The target is a LytTR family DNA-binding domain-containing protein from Flavihumibacter, possibly a single domain of it. Its binding site poses a mixed chemical problem: several arginines lie among aromatic, aliphatic and polar side chains on strands and loops. A binder, here a nanobody, has to accommodate the charges while fitting the greasier surface between them.

Target sequence: MKTNYVLFKEKSTQHRISLEAILYVRSNGRHTRMYVGQSMYNISHSIQALLEQPEFANLVQIHRSFAVNICQVTAINRHELFIENLRLPIGRNFSQNVLEAFNNTT

Starting nanobody: QVQLVESGGGLVQAGGSLRLSCAASGFTDNDYDPYWYRQAPGKEREWVAAIESGDGSTEYADSVKGRFTISRDNAKNTVYLQMNSLKPEDTAVYYCYVIGEGQYWGQGTQVTVSA

The predicted pose of the binder on its target:
């Protein structure tokens, strides 16, 4: 049985994060923040660097400033996607890839 | 606590202009992404415009492109929607929406465009 957890270090503290509980990642050019359930973690990686790690395979970049856990997405349209009632933007250059990722989630 | 208050709606004749405002309070800095949405009677709420907090780039729905301009004044923590060349089809409740430390909606402001 495989565990659905990842370990990462924030400052001096090691965290165990459930991959299924990850909602989204937001970058403002100065910080990258990962939202997990009701918690937030500051990430030392850029979104691109984070997405290159194999343990984060469920994260899909949807916008230059956002990546989402595609397994948490409940609906999409041309401009946005939904994690329940949370709305996140889909960048124009990301639309096809996001649609493909959403449709391939089982 | 974060609060969003829209204002500037009203009745205007087709071809006219309105400027909507969204006063944001409770944020510690400018680290939020503001959006305008609208909802016409009997329709789903739809995205209208966005401005990126990082570089200030703007995006618009095709139905309003060239007529509407989103902007922000960081000193006042206020987001604007300048609406020009208004059409009856623009009649809706307009909502401010932000993403930052969470997600927040304003209560909306009515815009009515008469023929």
């Amino acid at each position: 049985m495989k565990t659905n957890y990842v370990l990462f270090k924030e400052k001096s503290t090691q965290h165990r994060i459930s991959l299924e509980a990850i909602l989204y990642v937001r970058s403002n050019g100065r910080h990258t923040r990962m939202y997990v359930g009701q918690s937030m973690y500051n990430i030392s990686h850029s979104i691109q660097a984070l997405l290159e790690q194999p343990e984060f395979a469920n994260l899909v970049q949807i916008h230059r400033s956002f990546a989402v856990n595609i397994c948490q997405v409940t609906a999409i349209n041309r401009h946005e996607l939904f994690i329940e009632n949370l709305r996140l933007p889909i960048g124009r250059n990301f639309s096809q890839n996001v649609l493909e990722a959403f449709n391939n989630t089982t | 606590q974060v609060q969003l208050v829209e204002s500037g709606g009203g009745l205007v004749q087709a071809g006219g202009s309105l400027r909507l405002s969204c006063a944001a309070s409770g944020f510690t800095d400018n680290d939020y992404d503001p959006y305008w949405y609208r909802q016409a009677p009997g329709k789903e709420r739809e995205w209208v415009a966005a401005i990126e907090s990082g570089d200030g780039s703007t995006e618009y729905a095709d139905s309003v492109k060239g007529r509407f301009t989103i902007s922000r004044d960081n000193a006042k923590n206020t987001v604007y929607l300048q609406m020009n060349s208004l059409k009856p089809e623009d009649t809706a409740v307009y909502y401010c929406y932000v993403i930052g430390e969470g997600q927040y909606w304003g209560q909306g402001t009515q815009v009515t465009v008469s023929a």

Numbering runs sequentially along each chain, not by an antibody scheme. All structures and outcomes here are computed by a structural model and have not been checked by experiment.

## Mutant 1: position 103

What happens when the binder changes from Q to M at position 103, in CDR3?

Prediction: The modelled interaction gets weaker. Q103 rests against the target's L86, and the mutant has no reliable pose. Methionine might seem a natural partner for leucine, so the polar amide may matter here. The starting design remains the current lead.

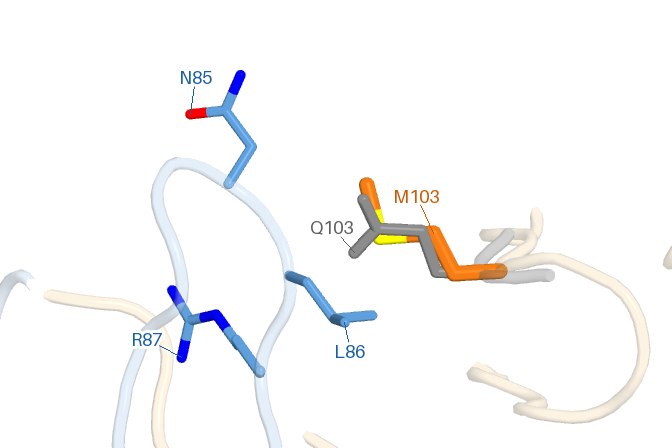
Q to M at position 103 near target N85, L86 and R87, with the old side chain gray, the new one orange and target residues blue. The close-ups each come from a single predicted structure, whose polar contacts are dashed; the text goes by what most predictions agree on, which may be fewer bonds.

## Mutant 2: position 100

How does G to F at position 100, also in CDR3, fare?

Prediction: Computed binding drops sharply. The glycine only grazes the target's Y24, R26 and Y35, and with phenylalanine the model cannot place the binder confidently. A ring may not fit, or the loop may need glycine's flexibility.

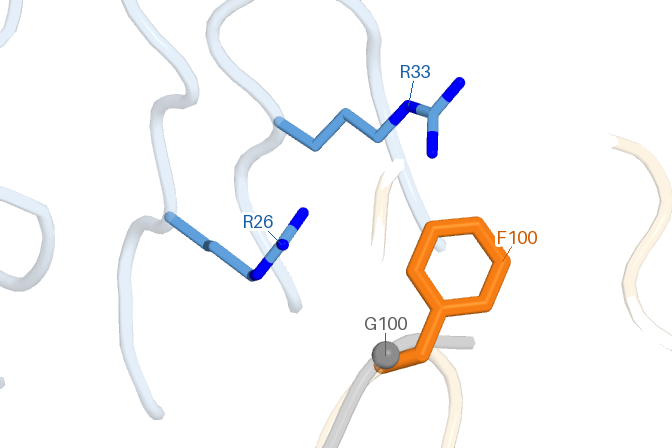
G to F at position 100, with target R26 and R33.

## Mutant 3: position 32

What follows from Y to H at position 32, in CDR1?

Prediction: This mutant is predicted to bind more weakly. Y32 merely brushes the target's R26, so contacts do not explain why the pose becomes uncertain. The larger ring may help support the loop.

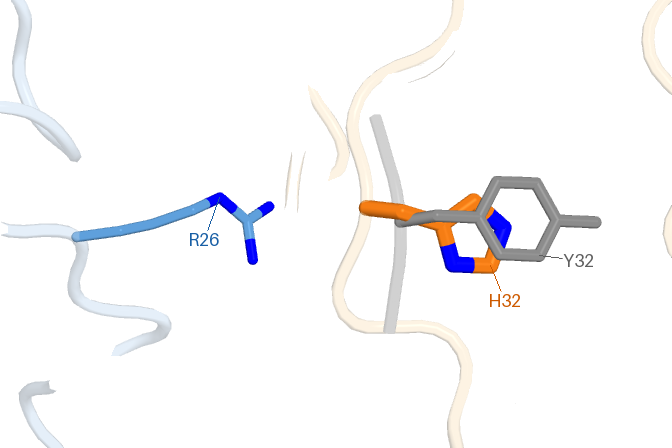
Y to H at position 32, with target R26.

## Mutant 4: position 31

What does D to L at position 31, in CDR1, do?

Prediction: It is expected to reduce affinity greatly. D31 forms salt bridges with the target's R26 and R33 and a hydrogen bond with its N28. Leucine's side chain can make none of these, which probably explains why no dependable pose emerges.

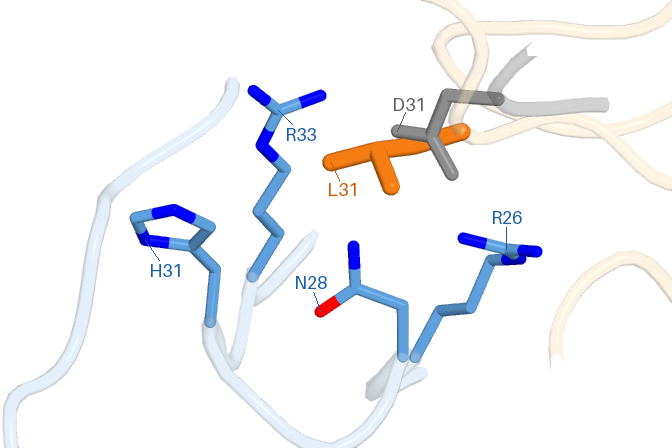
D to L at position 31, with target R26, N28, H31 and R33.

## Mutant 5: positions 53 and 57

How do two CDR2 changes, S to G at position 53 and S to R at position 57, act together?

Prediction: Computed binding stays about level. The serines' hydrogen bonds to the target's R26 and R64 disappear, and the new R57 lies against R64 despite their like charges. Binder E52 gains packing on target H63, while binder Y37 and W47 lose theirs on target E80 and H79. Gains and losses may cancel, and neither change is kept.

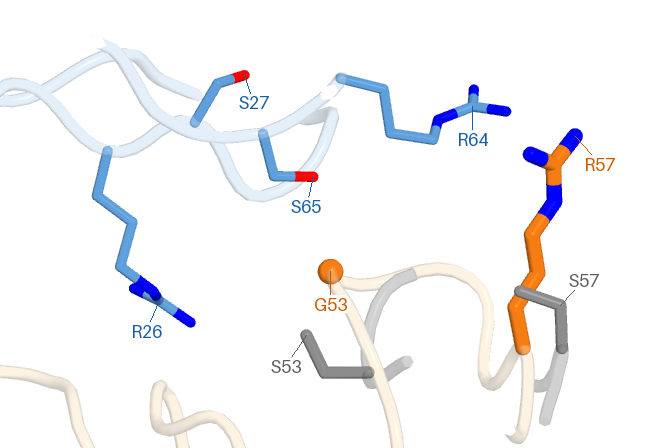
S to G at position 53 and S to R at position 57, with target R26, S27, R64 and S65.

## Mutant 6: positions 32 and 54

What comes of Y to W at position 32, in CDR1, with G to E at position 54, in CDR2?

Prediction: The modelled interaction gets stronger. Like the tyrosine, W32 hardly reaches the target's R26, but E54 packs against target N28 where glycine had no steady contact. Binder S53 loses its hydrogen bond to target R26, and binder I99 its packing on target L88. Neither change can be credited alone, and both enter the current lead.

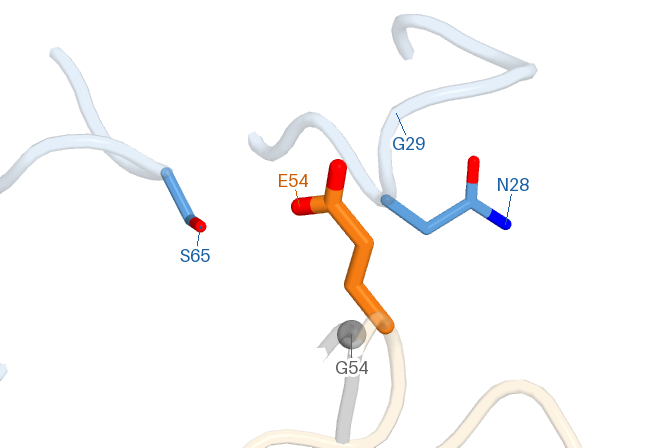
G to E at position 54, with target N28, G29 and S65.

## Mutant 7: position 35

What is the effect of Y to V at position 35, in CDR1?

Prediction: Much weaker binding is expected. The binder's Y35 lies against the target's P89, a favorable pairing of an aromatic ring with proline. Valine is probably too short to replace it, and the model finds no trustworthy pose.

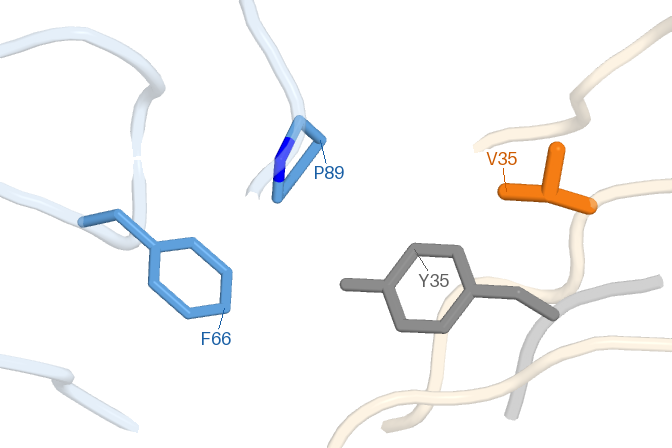
Y to V at binder position 35, with target F66 and P89.

## Mutant 8: positions 33 and 52

What about D to N at position 33, in CDR1, with E to S at position 52, in CDR2?

Prediction: Computed binding goes down steeply. In the current lead, D33 forms a salt bridge with the target's R26, and E52 hydrogen-bonds to its H63 and S65. The mutant gives up two negative charges facing a basic surface and has no settled pose. Either change, or both, could be responsible.

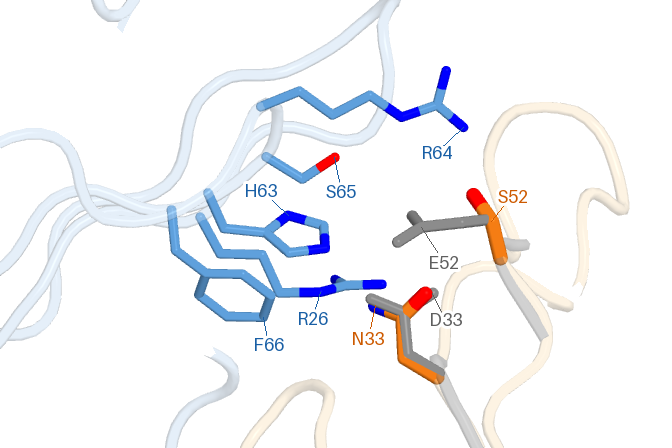
D to N at position 33 and E to S at position 52, laid onto the earlier design's pose, with target R26, H63, R64, S65 and F66.

## Mutant 9: positions 54 and 101

How does the binder respond to E to L at position 54, in CDR2, with E to P at position 101, in CDR3?

Prediction: The pair is expected to reduce affinity. E54 packed against the target's N28, whereas leucine only skims N28, G29 and R64. Position 101 stays in faint contact with target Y35. Binder I99 regains target L88, but binder Q103 loses a hydrogen bond that the current lead makes to target Y24. Lost polarity or a stiffer CDR3 could be the cause.

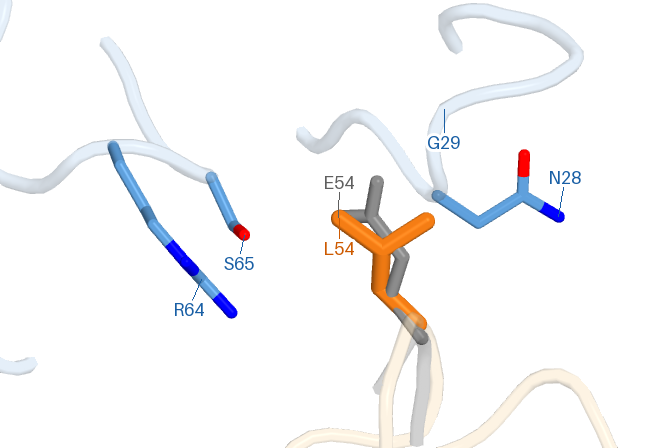
E to L at position 54, with target N28, G29, R64 and S65.

## Mutant 10: position 53

What results from S to A at position 53, in CDR2?

Prediction: The modelled interaction is essentially unchanged. Both residues make only glancing contact with the target's R26, so the hydroxyl appears to contribute little here. The current lead keeps serine.

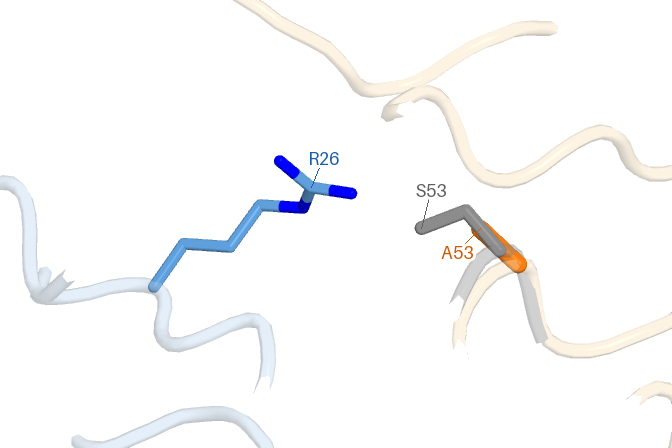
S to A at position 53, with target R26.

## Mutant 11: position 29

Where does D to P at position 29, in CDR1, take the design?

Prediction: The mutant is predicted to bind far more weakly. In the current lead, D29 forms a salt bridge with the target's R33. Proline removes the charge and restricts the backbone, and either effect could explain the loss of a well-defined pose.

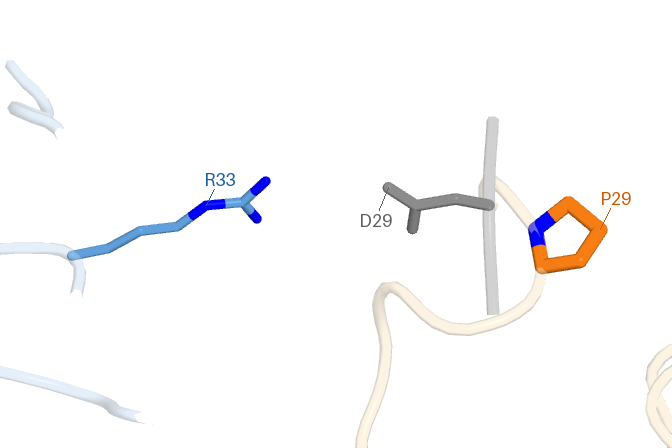
D to P at position 29, with target R33.

## Mutant 12: position 54

What happens with E to N at position 54, in CDR2?

Prediction: Computed binding goes up. Asparagine keeps the packing against the target's N28, while binder S53 recovers its hydrogen bond to target R26 and binder I99 settles against target Y24. A negative charge seems unnecessary here, and a shorter polar group may fit the target's loop better. N54 joins the current lead.

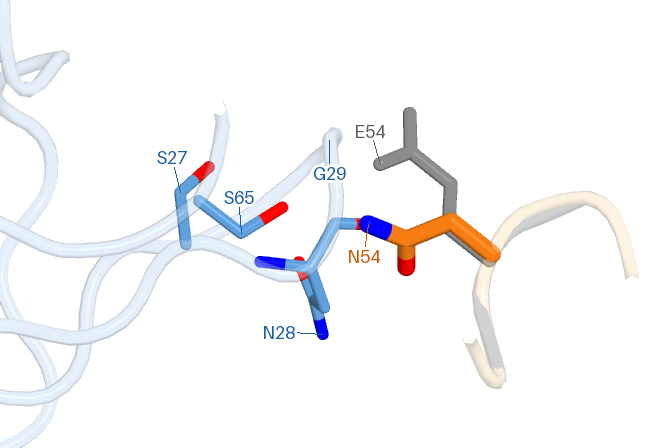
E to N at position 54, with target S27, N28, G29 and S65.

## Mutant 13: positions 32 and 97

How does W to D at position 32, in CDR1, combine with Y to R at position 97, in CDR3?

Prediction: The modelled interaction gets much weaker, with no convincing pose. W32 has little contact with the target, but Y97 packs against target R87 and hydrogen-bonds to its backbone. An arginine there could be repelled by R87, though losing the ring at position 32 may also count.

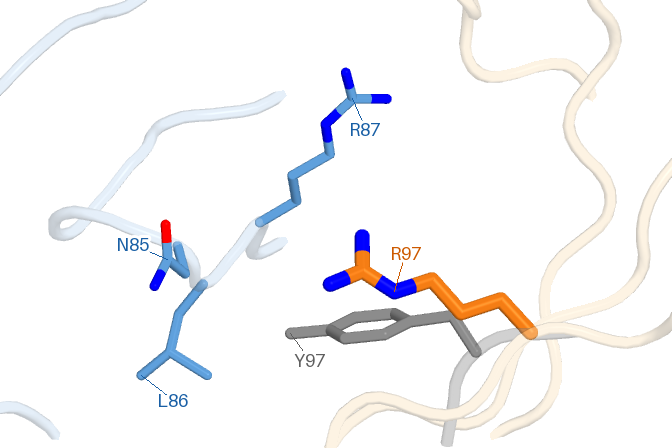
Y to R at position 97, with target N85, L86 and R87.

## Mutant 14: positions 53 and 101

What do S to F at position 53, in CDR2, and E to S at position 101, in CDR3, bring?

Prediction: Expected affinity hardly moves. F53 trades a hydrogen bond to the target's R26 for packing on its N28. E101 packs on target M40 in the current lead, while serine only grazes target R33 and Y35. Both positions may be tolerant, or the effects may offset each other, and neither change is kept.

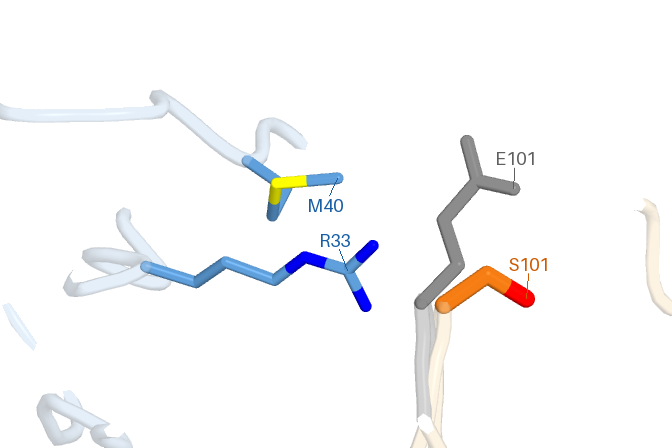
E to S at position 101, with target R33 and M40.

## Mutant 15: position 97

What does Y to V at position 97, in CDR3, do by itself?

Prediction: A large loss of affinity is expected, and the pose becomes uncertain. Valine lacks both the ring that lies against the target's R87 and the hydroxyl that can bond to its backbone. Since valine is uncharged, losing tyrosine could by itself account for mutant 13 as well.

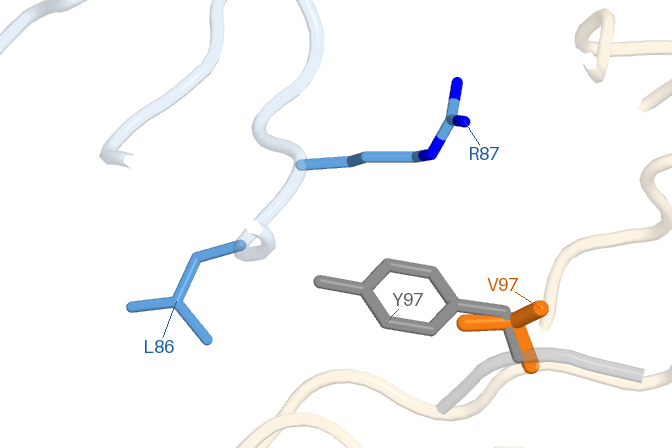
Y to V at position 97, laid onto the earlier design's pose, with target L86 and R87.

## Mutant 16: position 52

How does E to Y at position 52, in CDR2, turn out?

Prediction: This mutant is predicted to bind more tightly. Tyrosine packs against the target's H63, to which glutamate made a hydrogen bond. Binder E59 now hydrogen-bonds to H63, and binder N54 to target S65. The ring seems to add contact while other residues supply the polar bonds, and Y52 is carried forward.

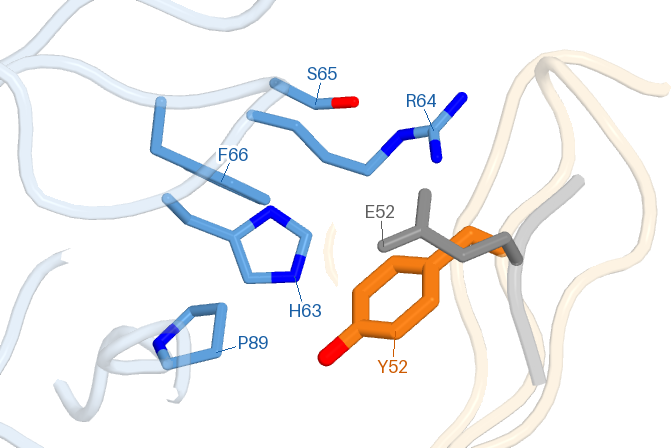
E to Y at position 52, with target H63, R64, S65, F66 and P89.

## What the target asks of a binder

Mutant 16 is the best design overall, with a confidently modelled interface and far stronger predicted binding than the start. It differs by Y to W at position 32, E to Y at position 52 and G to N at position 54.

Final nanobody: QVQLVESGGGLVQAGGSLRLSCAASGFTDNDWDPYWYRQAPGKEREWVAAIYSNDGSTEYADSVKGRFTISRDNAKNTVYLQMNSLKPEDTAVYYCYVIGEGQYWGQGTQVTVSA

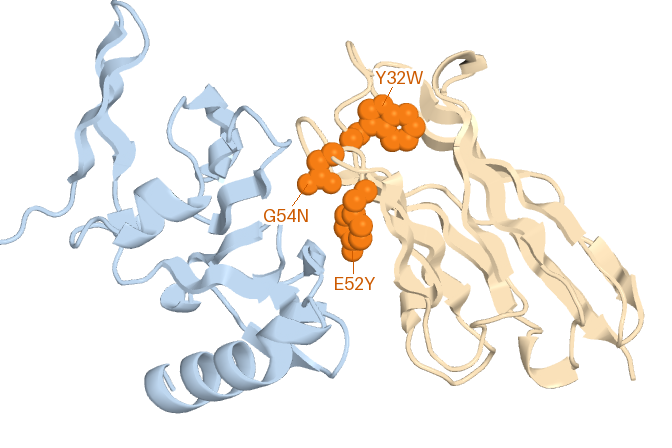
The whole final complex, with the target pale blue, the binder pale orange and the side chains that differ from the start as orange spheres.

The predictions favor an acidic CDR1, with binder D29, D31 and D33 facing the target's R26 and R33. The evidence is cleanest for D31, since position 29 was tested only with proline and position 33 only in a pair. They also favor tyrosines at binder positions 35, 52 and 97, against target P89, H63 and R87.

Around this core, the model prefers a short polar residue at binder position 54, a large aromatic at 32, glycine at 100 and glutamine at 103, while position 53 appears forgiving. Binder D55 pairs with target R64, and framework Y37, W47 and W105 meet target E80, H79 and R87, though none of these binder residues was varied.

The changes to avoid, by these predictions, are removing the CDR1 acids, shrinking the tyrosines at binder positions 35 and 97, and putting a bulky ring at position 100.